Reshaping a nanobody against a bacterial SIS domain-containing protein

A glutamate sits on a strand near the end of this target, a negative charge flanked by a phenylalanine and a leucine. The target is an SIS domain-containing protein from Candidatus Coproplasma, possibly just one domain of it, and the binder is a 116-residue nanobody.

Target sequence: MENKSKAESYIGFCLRARKITLGTGAVDCLKRGVCLIIVCSTGSQNCFSLAQKFARRHSCPLMVCHCGLGRAVNKPGCKIAAVTDFQLAKAIVGAADENFELYAGGIN

Starting nanobody: QVQLVESGGGLVRTGGSLRLSCAASGSNSSILQAKWYRQAPGLQREWIATIYNTGKIRYASSVEGRFTGSRENEETVYLYLNNLEPEDTAVYYCEVIVLGTFRAYWGQGTQVTVSS

The two are predicted to dock like this:
Amino acid sequence: MENKSKAESYIGFCLRARKITLGTGAVDCLKRGVCLIIVCSTGSQNCFSLAQKFARRHSCPLMVCHCGLGRAVNKPGCKIAAVTDFQLAKAIVGAADENFELYAGGIN
Amino acid sequence: QVQLVESGGGLVRTGGSLRLSCAASGSNSSILQAKWYRQAPGLQREWIATIYNTGKIRYASSVEGRFTGSRENEETVYLYLNNLEPEDTAVYYCEVIVLGTFRAYWGQGTQVTVSS
């Protein structure tokens, strides 16, 4: 039986609280309040480069989801998401593991 | 303020071993995640290993089986370098993300030189 990671559970809270924006276009339109960028490992190199750009733009960390971001956010095909709540982003970052790998993004 | 202290580099012959260490100190210095990188002269920085908060470790294919990471405690991680080859000559760096502020810190690097 596969155990759901703590990061995935916090992402679930973000969905219910409407504190996560899904998709490249929607994330690109965000002007403030972005606290964490999450990108799917199955995304293209262009997708990864864009996620890095978003993380730098918002001075926030970057997280790579290796276990299927679309499944985690219940939106098939989703390659990029932005968490827009600081406490939830901090909780997700603190739960980083091999399936939700943390990178500095724009915080260094 | 968090400080990082890297150590363990040096000069060894082919087939030798070294233990690199990366120790964080200061307030809120618990390591959430550590990454080891290396940079050889004239080359781009290469990712070597990631040590997760869970204790799981991932390795680059170029070093798997020869290098072993470990987490000593909440403030210290190691990288054991075994069966060293001249191609492993590089400055080795540790990047840590600490719990509490989730800030990233880099060490100054430690030189590893492998002679024939």

All structures and outcomes here come from computation, not measurement. Numbering runs sequentially along each chain, without an antibody scheme. Each mutant is compared with the parent, the best design so far, and the starting parent has no reliably predicted binding position.

1. Problem: What does Gln33Glu + Tyr52Asp + Lys56Gln do to the nanobody's CDR1 and CDR2 loops? Solution: The predicted effect is negative. Together the replacements make these loops more acidic, but neither parent nor mutant docks convincingly. The comparison is therefore tentative, and no contact explains it.

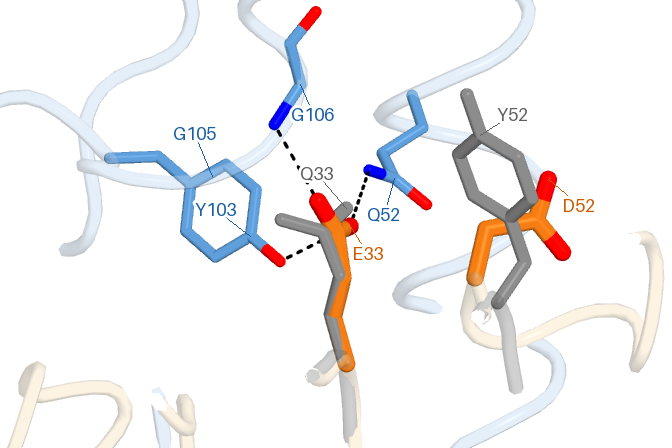
Gln33Glu and Tyr52Asp near target Gln52 and Tyr103, with the old binder overlaid on the new pose; old side chains are gray, new ones orange and target residues blue. Each close-up shows one of several predicted models, with close polar atoms joined by dashes; some don't hold up in repeat predictions, and the text doesn't count them.

2. Problem: How does Glu95Arg, a charge reversal at the base of CDR3, fare? Solution: The mutant is less likely to bind, by the model. Again neither complex is trustworthy enough to suggest why, and the starting design stays.

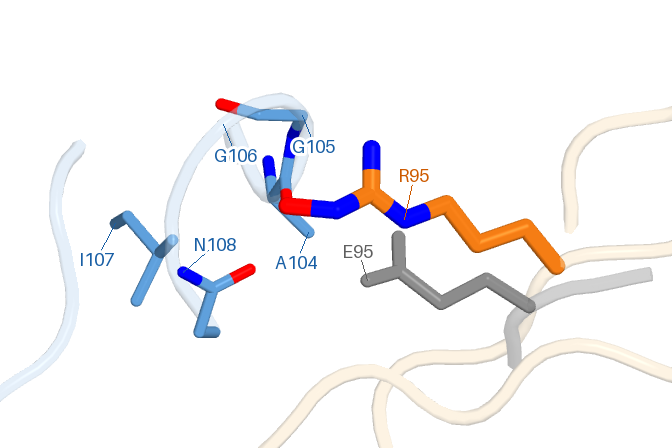
Glu95Arg with the target stretch from Ala104 to Asn108.

3. Problem: What comes of adding a hydroxyl to a CDR3 ring with Phe102Tyr? Solution: Predicted binding is improved. A credible pose appears where there was none, with the new tyrosine resting against the target's Pro61. Aromatic rings pair well with proline, but phenylalanine has a ring too, so the hydroxyl presumably helps settle the arrangement. This mutant becomes the parent.

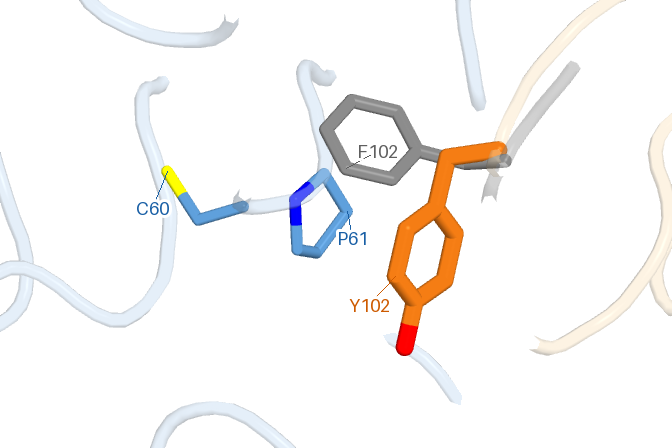
Phe102Tyr beside target Cys60 and Pro61, with the old binder overlaid on the new pose.

4. Problem: What happens when Arg103Gly removes a long, charged side chain from CDR3? Solution: Predicted affinity decreases. The arginine lies near the target's Arg56, a potentially repulsive pairing. Glycine removes it and grazes target Ile107, while the nanobody's Ala104 settles against the target's Ala104. These contacts do not explain the loss, though glycine may leave the loop too flexible.

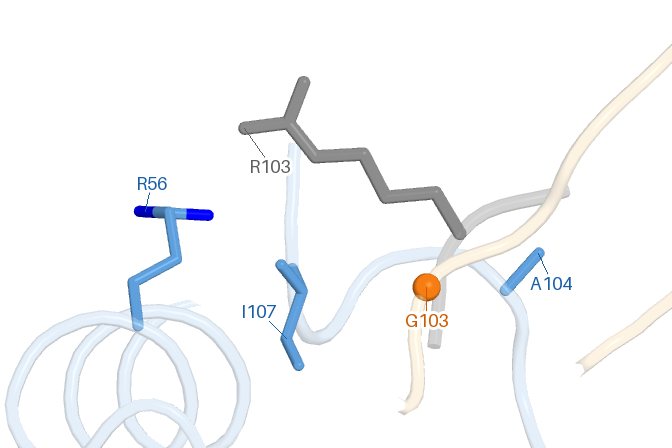
Arg103Gly with target Arg56, Ala104 and Ile107.

5. Problem: How does the model respond to Ala104Thr, late in CDR3? Solution: Predicted binding is reduced. The alanine only brushes the target's Ala104, Gly106 and Ile107, yet with threonine the complex can no longer be placed reliably. A branched side chain may be awkward so close to the target's tail.

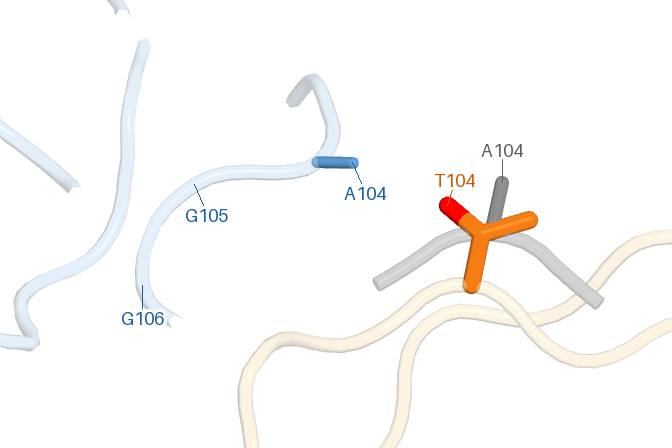
Ala104Thr with target Ala104, Gly105 and Gly106.

6. Problem: What follows from putting an acid into CDR3 with Ile97Asp? Solution: The predicted effect is negative. Isoleucine lies against the target's Leu102, Tyr103 and Ala104, whereas aspartate keeps only Leu102. The nanobody's Tyr52 also loses target Ala96. A short, charged side chain is probably a poor partner for this hydrophobic stretch.

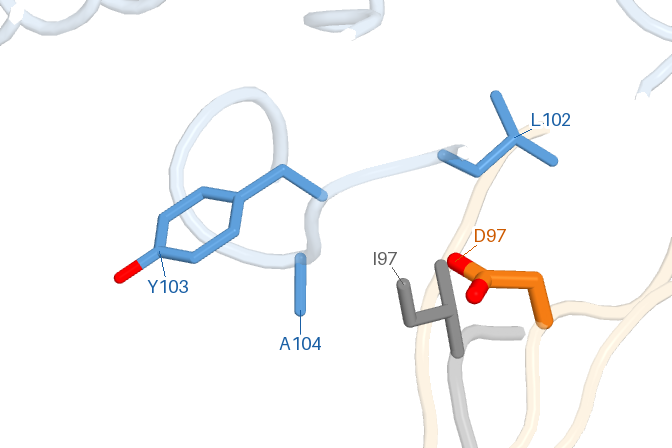
Ile97Asp with target Leu102, Tyr103 and Ala104.

7. Problem: What does the polar replacement Leu32Gln do in CDR1? Solution: Predicted affinity decreases. Leucine sits firmly against the target's Leu102, while glutamine makes only glancing contact with that residue and with Val93, Gly94 and Ala96. The binder shifts, and its Tyr52 leaves target Ala96. An amide seems a weak substitute for leucine on this nonpolar surface.

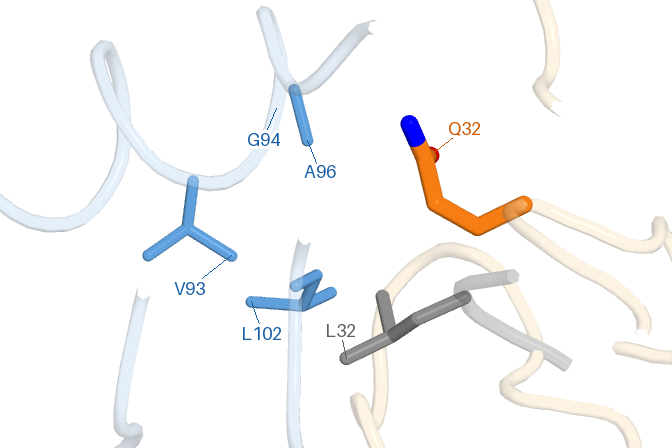
Leu32Gln with target Val93, Gly94, Ala96 and Leu102.

8. Problem: And what of Gln33Tyr, one position along in CDR1? Solution: The mutant is far less likely to bind, by the model. Glutamine both contacts the target's Leu102 and hydrogen bonds to its backbone. With tyrosine, no dependable pose remains, suggesting that a bulky ring cannot reproduce the slender amide's fit against the strand.

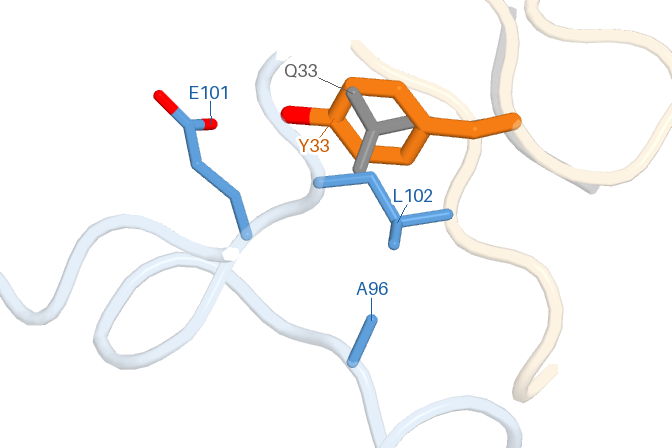
Gln33Tyr with target Ala96, Glu101 and Leu102, the mutant overlaid on the parent's pose.

9. Problem: How does Tyr52Phe + Lys56Gly + Ala104Ser, spanning CDR2 and CDR3, compare? Solution: Predicted affinity increases. The ring at position 52 keeps the target's Asp97 and Glu98 and trades Ala96 for Glu101, while Gly56 and Ser104 touch the target only lightly, like their predecessors. Elsewhere, nanobody Thr50 gains a hydrogen bond to target Glu101, Leu32 reaches target Gly94, and Lys35 meets target Tyr103, although Tyr102 loses target Pro61. A closer fit along the strand may explain the gain, but no single replacement can take the credit. All three carry forward.

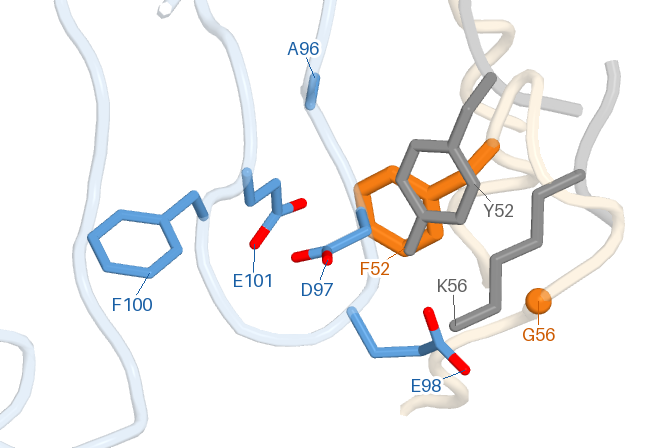
Tyr52Phe and Lys56Gly with the target's Ala96, Asp97, Glu98 and Glu101.

10. Problem: What happens to CDR2 under Phe52Met + Thr54Asp + Gly56Ala? Solution: Predicted binding is sharply reduced, and the docking becomes unreliable. The mutant gives up the ring that lies on the target's Asp97, Glu98 and Glu101, and puts an acid where threonine skims Asp97 and Glu98. Lost packing and charge repulsion are both plausible, but the three replacements cannot be separated.

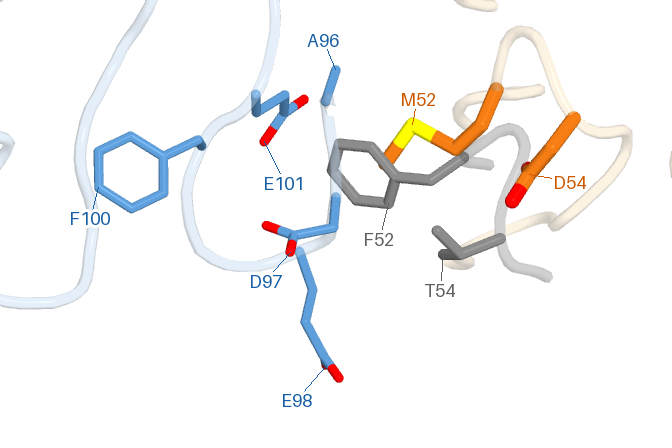
Phe52Met and Thr54Asp with target Asp97, Glu98 and Glu101.

11. Problem: What does Leu32Gln + Phe52Tyr + Ser104Leu, one replacement in each CDR, produce? Solution: The predicted effect is strongly negative, despite several new contacts. Gln32 and Asn53 hydrogen bond to the backbone of target Gly94, Tyr52 adds target Ala96, and Leu104 presses on target Ala104. The nanobody's Leu99 gains target Lys90, while Tyr102 trades that lysine for Pro61. However, position 32 loses target Leu102, and Thr50 loses its hold on target Glu101. Those strand contacts may matter more than the additions, though the blame cannot be pinned on one replacement.

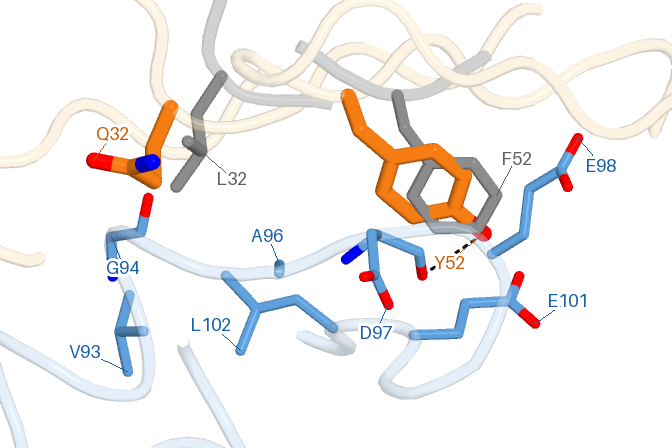
Phe52Tyr and Leu32Gln with target residues including Gly94, Ala96, Glu101 and Leu102.

12. Problem: What is the effect of Thr101Val, which swaps a hydroxyl for a methyl in CDR3? Solution: The mutant is more likely to bind, by the model. Neither residue makes lasting contact with the target, so the benefit is probably indirect, perhaps through loop shape. The neighboring Tyr102 regains target Pro61, and the nanobody's Arg58 adds a hydrogen bond to the backbone of target Glu98. Valine is kept in the new parent.

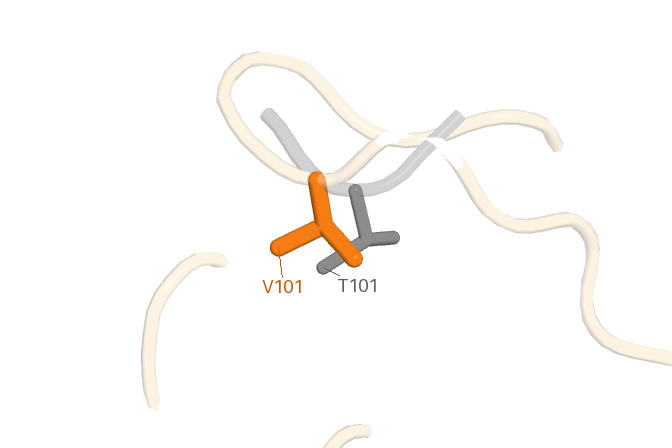
Thr101Val, with no target residue near enough to draw.

13. Problem: How does Arg58Asn, a shorter, neutral side chain in CDR2, fare? Solution: Predicted affinity decreases steeply. Arginine forms a salt bridge with the target's Glu101, contacts and hydrogen bonds to His66, and bonds to the Glu98 backbone. Asparagine engages only Glu98, and nanobody Tyr102 also loses target Lys90. This acidic patch appears to need arginine's reach and positive charge.

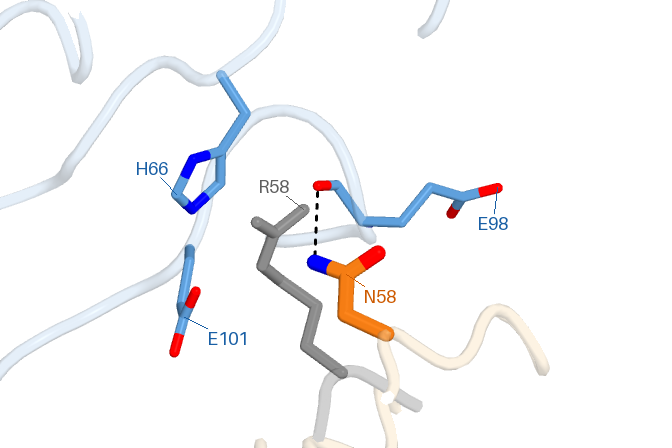
Arg58Asn with target His66, Glu98 and Glu101.

14. Problem: What about Arg58Pro at the same position? Solution: Predicted binding is greatly reduced. Proline offers neither charge nor hydrogen bond donors, and merely grazes the target's Glu98. Nanobody Leu32 loses target Val93 and Gly94, and Lys35 loses its bond to the target's Leu102 backbone. New contacts from Phe52 and Ile97 evidently do not compensate, which supports reading arginine as an anchor.

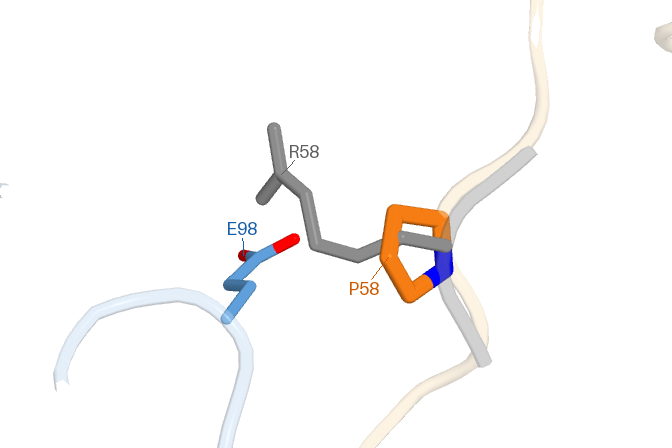
Arg58Pro with target Glu98, the old binder overlaid on the new pose.

15. Problem: What does Leu32Met, one hydrophobic residue for another in CDR1, change? Solution: The predicted effect is negative. Methionine keeps leucine's contacts with the target's Val93 and Leu102 but misses Gly94. Taken with the glutamine mutants, this suggests that leucine's branched shape matters as well as its hydrophobicity.

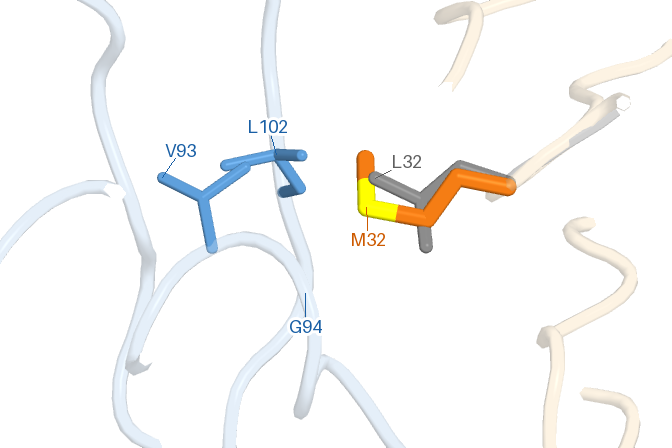
Leu32Met with target Val93, Gly94 and Leu102.

16. Problem: What happens when Gly100Ile adds bulk to the middle of CDR3? Solution: Predicted affinity increases. Glycine has no consistent target contact, and isoleucine only brushes the target's Lys90. The larger change is next door, where nanobody Leu99 now lies against Lys90, Val93 and Gly94 on the target helix. Isoleucine may restrict the loop and so hold that leucine in place. The mutant becomes the parent.

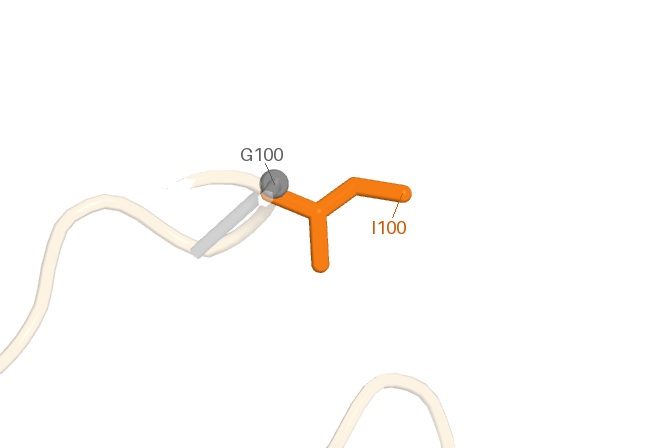
Gly100Ile, with no target residue close enough to be shown.

17. Problem: How does Ser104Pro, which constrains the CDR3 backbone, compare? Solution: The mutant is much less likely to bind, by the model. Serine lightly touches the target's Ala104, Ile107 and Asn108, while proline sits more firmly on Ala104 alone. Meanwhile nanobody Leu99 loses target Lys90 and Val93, and Arg58 loses its bond to the target's Glu98 backbone. Like threonine and leucine here, proline may crowd a spot suited to small residues, and it may also distort the loop.

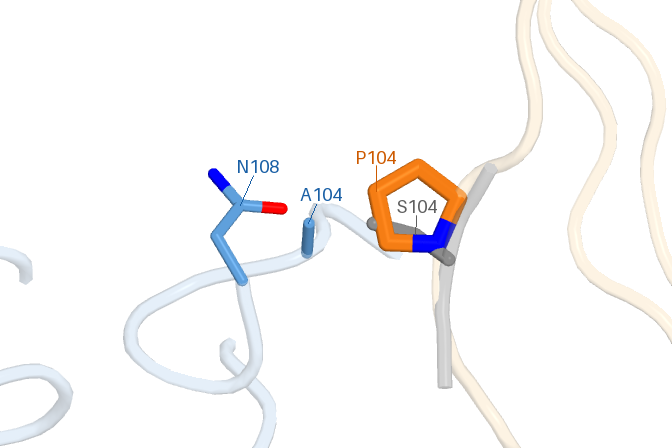
Ser104Pro with target Ala104 and Asn108.

The best design is mutant 16, carrying Tyr52Phe + Lys56Gly + Gly100Ile + Thr101Val + Phe102Tyr + Ala104Ser. Its predicted binding is greatly improved over the start, and its interface is modelled with confidence.

Final nanobody: QVQLVESGGGLVRTGGSLRLSCAASGSNSSILQAKWYRQAPGLQREWIATIFNTGGIRYASSVEGRFTGSRENEETVYLYLNNLEPEDTAVYYCEVIVLIVYRSYWGQGTQVTVSS

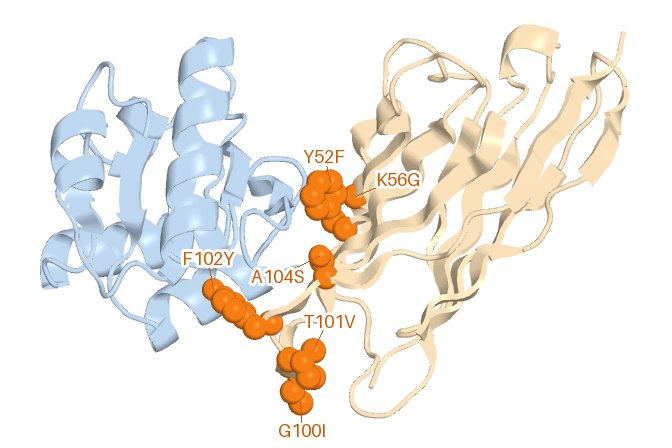
The final complex, with the target pale blue, the nanobody pale orange and side chains that differ from the start shown as orange spheres.

So what does this target want? The predictions favor positive and polar partners around its Glu101, which takes salt bridges from nanobody Lys35 and Arg58 and a hydrogen bond from Thr50. Nanobody Phe52 lies across the target's Asp97, Glu98 and Glu101, while Ile57 and Arg58 hydrogen bond to Glu98. The target's Leu102 backbone takes hydrogen bonds from nanobody Gln33 and Lys35.

Beside this polar network, the predictions favor branched hydrophobic side chains: nanobody Leu32 and Ile97 against target Leu102, and Leu32 and Leu99 against Val93 and Gly94 on the target helix. Nanobody Tyr102 contacts the target's Pro61, Phe86, Lys90, Val93 and Ile107 and hydrogen bonds to its Cys35 backbone. Isoleucine and valine at nanobody positions 100 and 101 seem to help indirectly.

On the nanobody, the predictions argue against losing Arg58 or Arg103, placing a bulky ring at 33, putting polar residues at 32 or 97, or using anything larger than alanine or serine at 104. Extra acids in CDR2 also look unfavorable, though they appear only alongside other replacements.